The target is a phosphoserine phosphatase RsbU N-terminal domain-containing protein from Actinomycetes.

Target sequence: MTGLDDLTRDYRAAFLRYLPRREEAPLHHGYEIGRTAFIDGLSMLELARVHHEVFLEVLRDVSSEDLPKVATAASEFFLEVLATYDMAQRGFHERA

Starting antibody Fv, with heavy (HC) and light (LC) chains each numbered sequentially: VH: QVQLQQSGPRLVRPSQTLSLTCAISGDSVSSTSARWSWIRQSPSRGLEWLGRTSYKSEWDNDYAVSVKSRITVNPDTSRNQFTLQLNSVTPEDTALYYCAREGIDSEYGDTYIDYWGQGTLVTVSS VL: QSALTQPASVSGSPGQSITISCTGTSSNSRYMYFVSWYQQHPDKAPKVLLYEVSKRPSGVSSRFSGSKSGNTASLTISGLQAEDQADYHCSSRAGVYGYVFGGGTKLTVL

Predicted starting complex, target first:
């Protein structure tokens, strides 16, 4: 298995735990995934591709009635995953 | 210790509404650490999750696709209960009905059914 | 039709180990990490044995263990005892919000 396959598996697990109840524990796991990916040098675009792949898989099971709820939770999770990338970008601009 | 006690009629005519009540002791229907479900069991379909009500900042309901057009699950905070209404029943709705608690694992954020009511056999027949 | 497939029956002798399988469809494969197992004695409500494949709630005997390989989850009962004679149900999530159950497995202890 590649490192990207491992990332996708871990992302999927945390994402699927977060969606139904939006609990803090899986949201924190999302943060940890993003932090690890940043430290390992993964590009933000590759991480976004992982998110989109997992989200599209889930959307196959989502009714139009549930879509706003699922989309909102998905957005919250993805923002948490990107937190370390955002902090690094702000730090770069402040030094400039 | 959580306990779930069911009540309601055991015979319902076709096209009528099946209504059951589940009384909760040892927990609150508004607990943010739990979700409250109805599940039924029949020889032909086995166990079948029907739907739930739960509270986290607001009340949410989720229903199985197979019954979504006919089902309502309502909390009653003043009596610490929740109810099942299943409209337009047919003989295929004959089953043993359980209410259940879905406990939330705080470490992982996933759920499982940790407490079940005693079961109510409901017959749909003319 | 259930998204989870279990054998209709399984049997074993006291002291043996037995395994009950629960296989998801391809559309349910992403949820096989969330498999739970329930034991049901005749005329009684189900009782949880395992959740999230292998996690055991407090008070459940360590004779019950769980594993997953690909799209198949397994419940293993070691040191089989007469009181283990019951129906066993697996469950998993059905989409984001729902649950689905397998058809159940009747365990007979010789």
């Amino acid at each position: 298995m590649t490192g990207l396959d491992d990332l996708t598996r871990d992302y999927r697990a945390a994402f699927l735990r977060y969606l139904p109840r939006r609990e803090e524990a899986p949201l924190h796991h999302g943060y940890e995934i993003g932090r690890t990916a940043f430290i390992d040098g993964l590009s933000m675009l590759e991480l976004a591709r992982v998110h989109h792949e997992v989200f599209l898989e889930v959307l196959r099971d989502v009714s139009s009635e549930d879509l706003p709820k699922v989309a909102t939770a998905a957005s919250e999770f993805f923002l948490e995953v990107l937190a370390t990338y955002d902090m690094a970008q702000r730090g770069f601009h402040e030094r400039a | 210790q959580v306990q779930l006690q069911q009540s309601g009629p055991r015979l319902v005519r076709p096209s009528q509404t099946l209504s059951l009540t589940c009384a909760i002791s040892g927990d609150s229907v508004s607990s943010t650490s739990a979700r409250w479900s109805w599940i039924r069991q029949s020889p032909s379909r086995g166990l079948e999750w029907l739907g739930r009500t739960s509270y986290k900042s607001e009340w949410d309901n989720d229903y199985a696709v197979s019954v979504k057009s006919r089902i309502t699950v309502n909390p009653d905070t003043s009596r610490n209960q929740f109810t099942l209404q299943l409209n337009s029943v047919t003989p295929e709705d004959t089953a043993l009905y359980y209410c259940a608690r879905e406990g939330i694992d705080s470490e992982y954020g996933d759920t499982y059914i940790d407490y079940w009511g005693q079961g109510t056999l409901v017959t749909v027949s003319s | 039709q259930s998204a989870l497939t279990q054998p209709a029956s399984v049997s074993g002798s006291p002291g043996q180990s037995i395994t009950i399988s629960c296989t998801g469809t391809s559309s349910n494969s992403r949820y096989m990490y969330f498999v739970s197992w329930y034991q049901q004695h005749p005329d009684k409500a189900p009782k949880v044995l395992l959740y999230e494949v292998s996690k055991r709630p407090s008070g459940v005997s360590s004779r019950f263990s769980g594993s997953k390989s690909g799209n198949t989850a397994s419940l293993t009962i070691s040191g089989l005892q007469a009181e283990d004679q019951a129906d066993y149900h697996c469950s998993s999530r059905a989409g984001v919000y729902g649950y689905v159950f397998g058809g159940g497995t009747k365990l007979t202890v010789l």

All structures and outcomes here are model predictions, and none is an experimental measurement.

## Variant 1: LC R93P

LC Arg93, in CDR-L3, hydrogen-bonds to the backbone of target Leu16 and lies against Leu16 and Pro20. Proline here is predicted to be severely damaging. The model no longer places the antibody reliably. Proline cannot donate that hydrogen bond and may also distort the loop. The start remains the parent sequence.

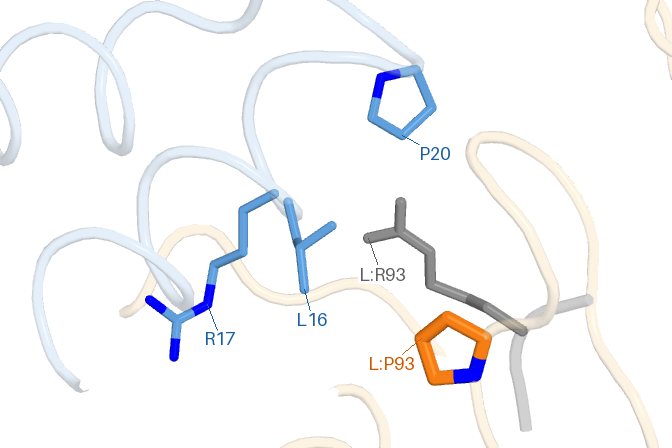
LC R93P beside target Leu16, Arg17 and Pro20, with the old side chain gray, the new one orange and target residues blue. These views use one predicted model apiece and draw its polar contacts as dashes; the description keeps to bonds found in a majority of the models.

## Variant 2: LC F34S

Serine replaces LC Phe34, a CDR-L1 residue resting on target Leu16 and Arg17. The change is predicted to be neutral and is not kept. Serine makes no lasting contact, but HC Tyr108 now reaches target His29, and HC Gly109 and HC Thr111 engage target Arg21. These gains may offset losing both the ring and HC Thr32's backbone hydrogen bond to Arg21.

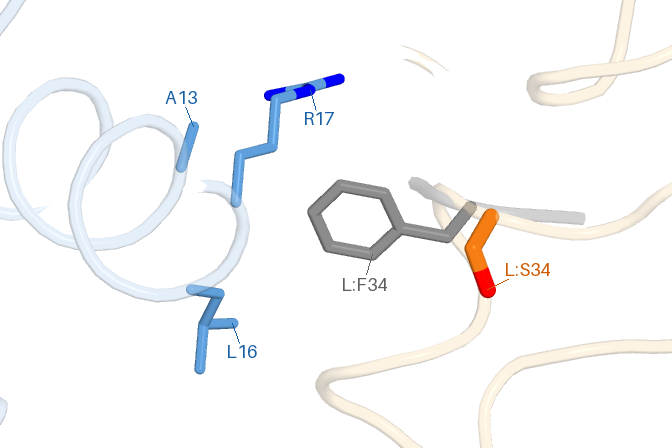
LC F34S with target Ala13, Leu16 and Arg17.

## Variant 3: LC Y97I

In CDR-L3, LC Tyr97 spans target Pro20, Asp66, Lys69 and Val70. Changing it to isoleucine is expected to hurt, so the parent sequence stands. Isoleucine only grazes Asp66, probably because a short, branched side chain cannot cover the ring's footprint.

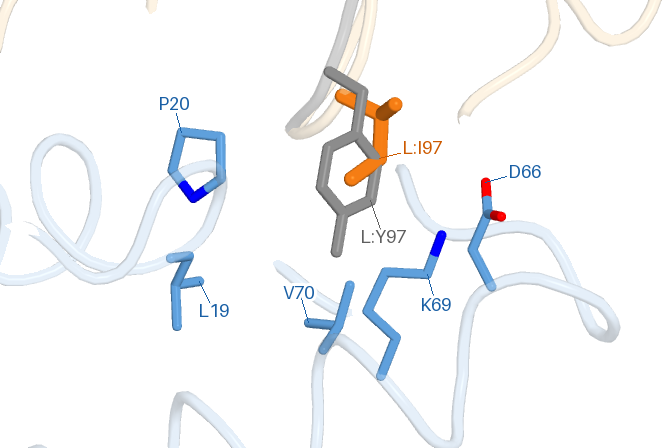
LC Y97I among target Pro20, Asp66, Lys69 and Val70.

## Variant 4: HC K56R and LC Y31S

HC Lys56, in CDR-H2, hydrogen-bonds to the target backbone at Arg21 and Arg22 and forms a salt bridge with Glu23. LC Tyr31, in CDR-L1, touches target Leu16 and hydrogen-bonds to Asp61. With arginine and serine in their respective places, the antibody is far less likely to bind, by the model. No dependable pose emerges, and neither change can be blamed alone. Both are dropped.

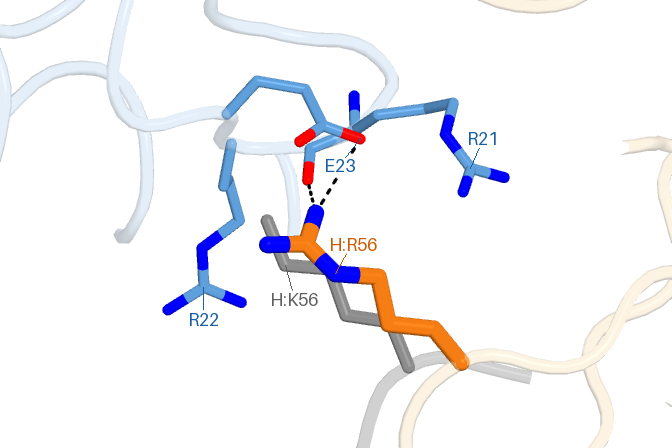
HC K56R next to target Arg21, Arg22 and Glu23.

## Variant 5: LC Y31R

Here LC Tyr31 alone changes, putting arginine where the tyrosine meets target Leu16 and Asp61. This is predicted to diminish binding sharply and is set aside. The complex is too uncertain for contacts to be read. A flexible, charged chain may be a poor cover for Leu16, even with an acid nearby.

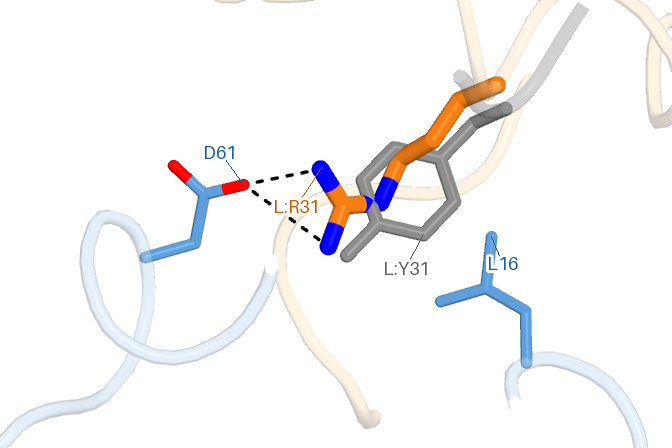
LC Y31R with target Leu16 and Asp61.

## Variant 6: HC R35T and LC Y99E

HC Arg35, in CDR-H1, presses against target Arg21, bringing two positive charges together, while LC Tyr99, in CDR-L3, has no consistent target contact. The paired changes are predicted to be beneficial, and both enter the parent sequence.

HC Thr35 still touches Arg21, which gains a hydrogen bond from HC Ser54 and loses its backbone bond to HC Lys56. LC Glu99 makes no stable contact. Relief of charge repulsion is a plausible explanation, although the two changes are not tested separately.

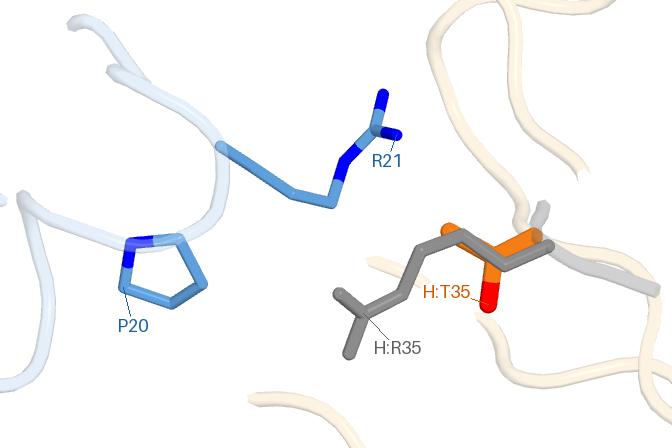
HC R35T near target Pro20 and Arg21.

## Variant 7: LC Y31L

In the new parent sequence, LC Tyr31 leans on target Leu16. Leucine is predicted to be deleterious and is not adopted. It fails to hold any target contact, suggesting that hydrophobicity is insufficient without the ring's reach and shape.

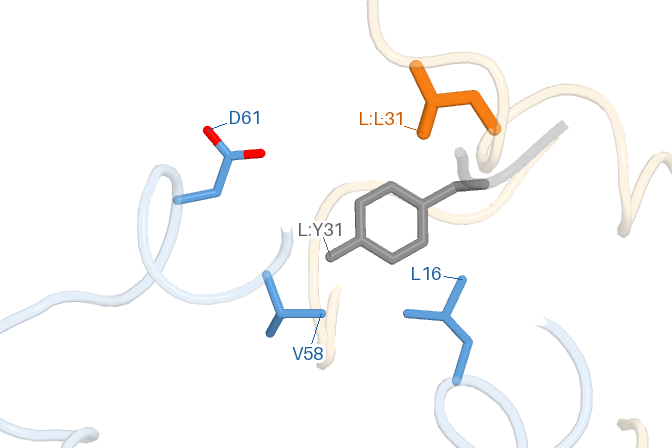
LC Y31L alongside target Leu16, Val58 and Asp61.

## Variant 8: LC R93N

LC Arg93 still bonds to the target's Leu16 backbone and touches Pro20. Asparagine is expected to hurt badly, so arginine stays. The new residue does not engage the target, and LC Val96 loses Pro20 as well. Asparagine can donate hydrogen bonds but, like proline, is probably too short to reach this backbone.

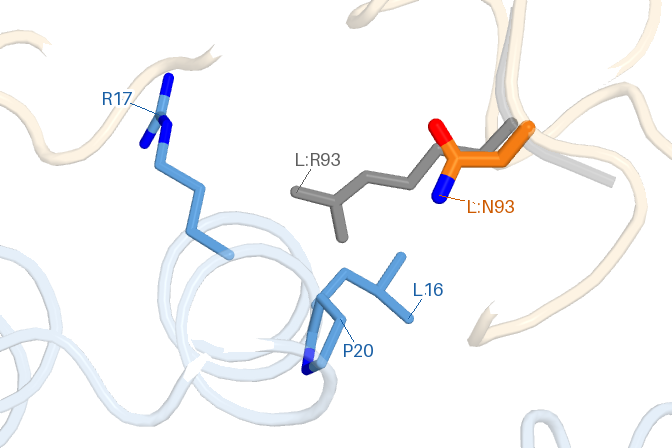
LC R93N with target Leu16, Arg17 and Pro20.

## Variant 9: LC Y33I

LC Tyr33, in CDR-L1, sits against target Arg9. Isoleucine is predicted to boost binding and is carried forward. It contacts target Ala13 instead, and LC Tyr31 regains its hydrogen bond to target Asp61. A compact hydrophobe may fit better over the small alanine on this helix.

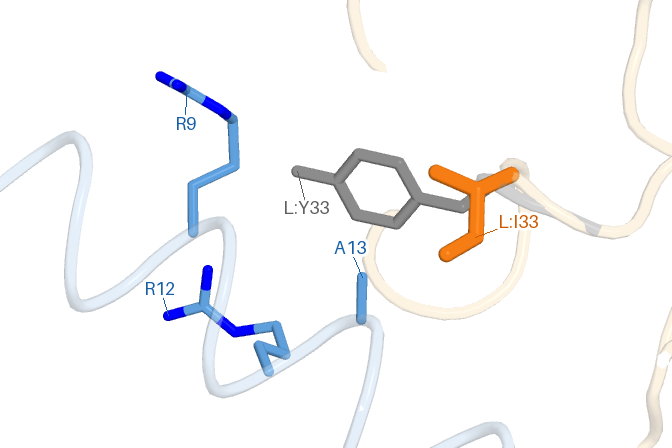
LC Y33I beside target Arg9, Arg12 and Ala13.

## Variant 10: LC V96Q

LC Val96, in CDR-L3, nestles among target Leu19, Pro20 and Val70. Glutamine is predicted to be highly deleterious, leaving the parent sequence as it is. Of those contacts only Leu19 remains, likely because a polar amide is ill suited to this nonpolar patch.

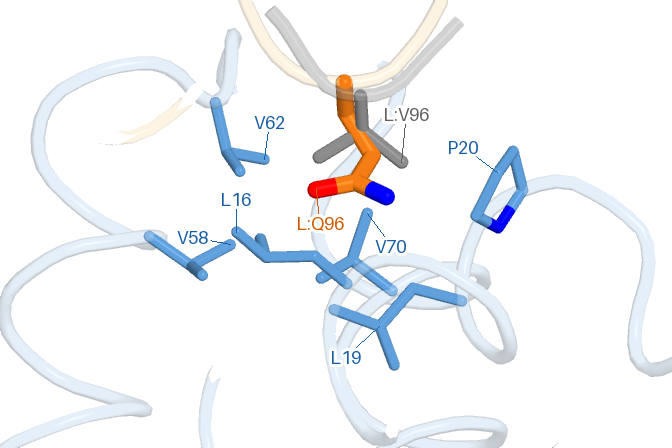
LC V96Q among target Leu19, Pro20, Val62 and Val70.

## Variant 11: HC K56W

HC Lys56 now bonds to the backbone of target Arg22 and pairs with Glu23. By the model, the tryptophan variant is much less likely to bind, and it is discarded. The indole rests on Arg22 without either polar interaction, while HC Ser54 and HC Ile104 lose contacts with target Arg21. This loop seems to prefer a slender, charged donor to a bulky ring.

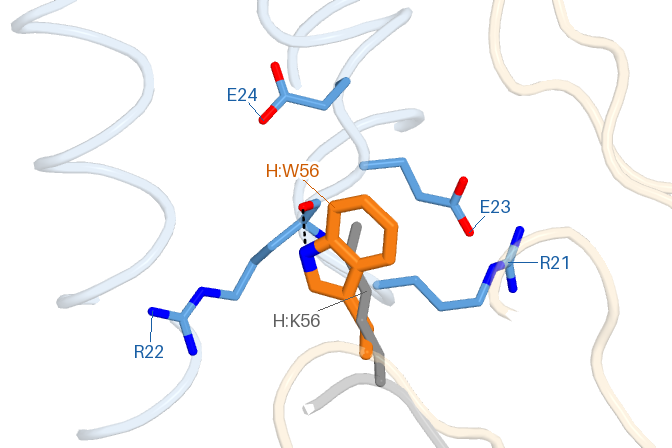
HC K56W by target Arg21, Arg22, Glu23 and Glu24.

## Variant 12: LC R30I

LC Arg30, in CDR-L1, touches target Leu16 and Glu57 and forms a salt bridge with Asp61, but also lies near the positive Arg60. Isoleucine is predicted to be advantageous and joins the parent sequence.

It retains Leu16 and Glu57 and adds target Arg12 and Val58. Broader packing and less repulsion apparently outweigh losing the salt bridge, along with LC Tyr31's bond to Asp61 and HC Asp62's pairing with target Lys69.

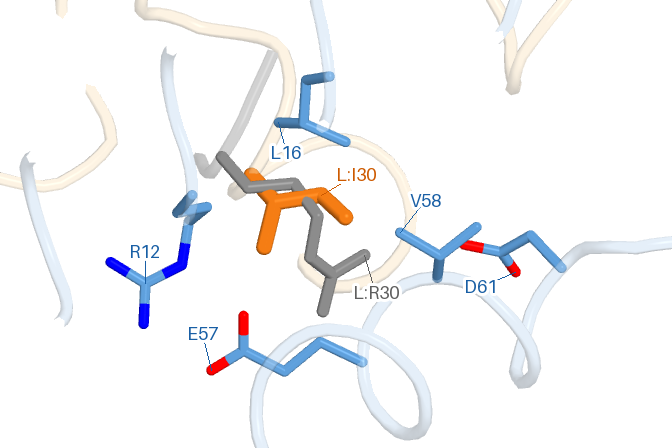
LC R30I with target Arg12, Leu16, Glu57, Val58 and Asp61.

## Variant 13: HC Y108H and LC F34M

HC Tyr108, in CDR-H3, skims target Arg17, Ala25 and Pro26, while LC Phe34 covers target Leu16 and Arg17. Together the changes are predicted to diminish binding, and neither is kept. Histidine makes the same faint contacts, and methionine holds only Leu16. Losing Arg17 is not a full explanation, since serine at LC position 34 is predicted to be tolerated in the starting sequence.

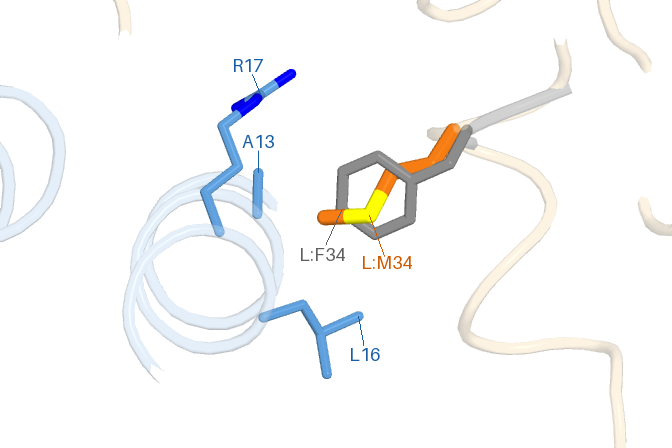
LC F34M near target Ala13, Leu16 and Arg17.

## Variant 14: LC V96Y and LC Y97D

LC Val96 contacts target Leu19, Pro20 and Val70, and LC Tyr97 lies across target Pro20, Asp66, Lys69 and Val70. The double change is expected to hurt and is left out. LC Tyr96 keeps valine's partners, adds target Val62 and hydrogen-bonds to Asp66. However, LC Asp97 gives up the ring's packing and puts a negative charge near Asp66, which may outweigh any gain next door.

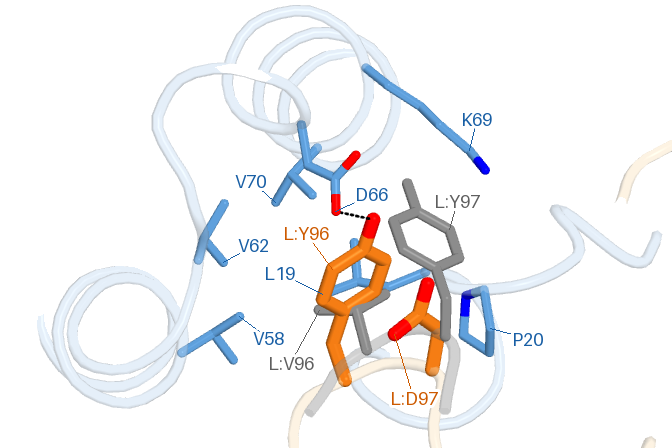
LC V96Y and LC Y97D with target Leu19, Pro20, Val62, Asp66, Lys69 and Val70.

## Variant 15: HC T32Y

HC Thr32, in CDR-H1, only brushes target Arg21 and Glu23. Tyrosine is predicted to be tolerated, with no clear gain, so threonine stays. The ring makes the same marginal contacts, suggesting that extra bulk here finds little to hold.

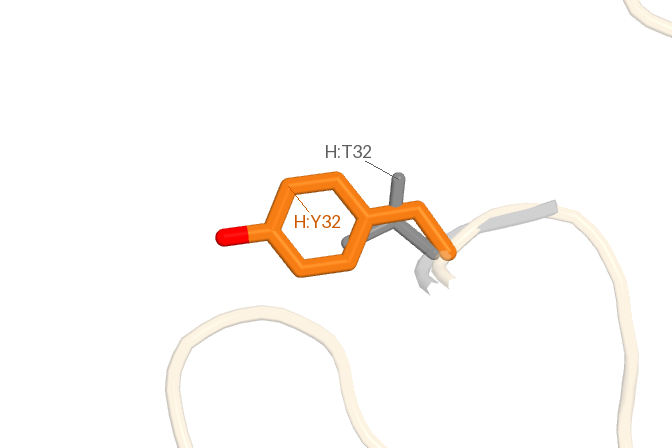
HC T32Y, with no target residue close enough to be drawn.

## What the target favors

The best design combines HC R35T with LC R30I, Y33I and Y99E. By the model, it is far more likely to bind than the start, and its interface is confidently predicted.

Best sequence: VH: QVQLQQSGPRLVRPSQTLSLTCAISGDSVSSTSATWSWIRQSPSRGLEWLGRTSYKSEWDNDYAVSVKSRITVNPDTSRNQFTLQLNSVTPEDTALYYCAREGIDSEYGDTYIDYWGQGTLVTVSS VL: QSALTQPASVSGSPGQSITISCTGTSSNSIYMIFVSWYQQHPDKAPKVLLYEVSKRPSGVSSRFSGSKSGNTASLTISGLQAEDQADYHCSSRAGVYGEVFGGGTKLTVL

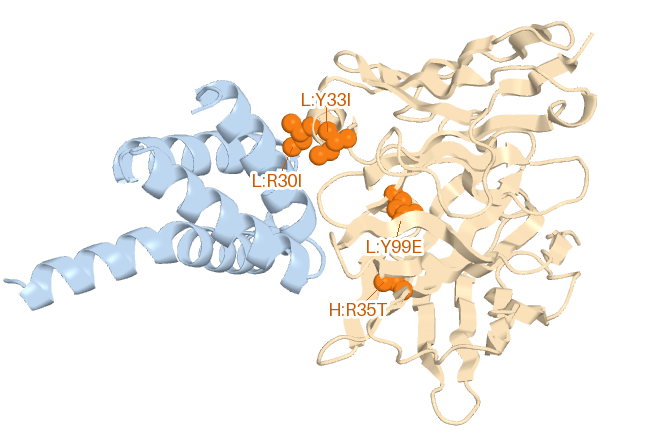
The whole final complex, with the target pale blue, the binder pale orange and side chains that differ from the start as orange spheres.

The predictions favor nonpolar cover for the target's helices. That means compact hydrophobes at LC positions 30 and 33, against target Leu16, Val58 and Ala13, and tyrosine at LC 31 over Leu16. In CDR-L3, they favor a long donor, LC Arg93, for the Leu16 backbone, a small hydrophobe at LC 96 for target Leu19, Pro20 and Val70, and an aromatic ring at LC 97 extending to target Asp66 and Lys69.

At the target's Arg21 loop, the model prefers lysine at HC 56 for backbone hydrogen bonds. A small neutral residue at HC 35 also appears suitable, though it is tested only with LC Glu99. Modelled salt bridges complete the site: HC Asp110 and LC Glu52 to target Arg17, HC Asp60 to target Lys69, and HC Lys68 to target Glu65.

The predictions argue against shortening LC Arg93, removing the rings at LC 31 or 97, and placing glutamine at LC 96 or tryptophan at HC 56. Like charges near target Arg21, Arg60 or Asp66 also seem best avoided.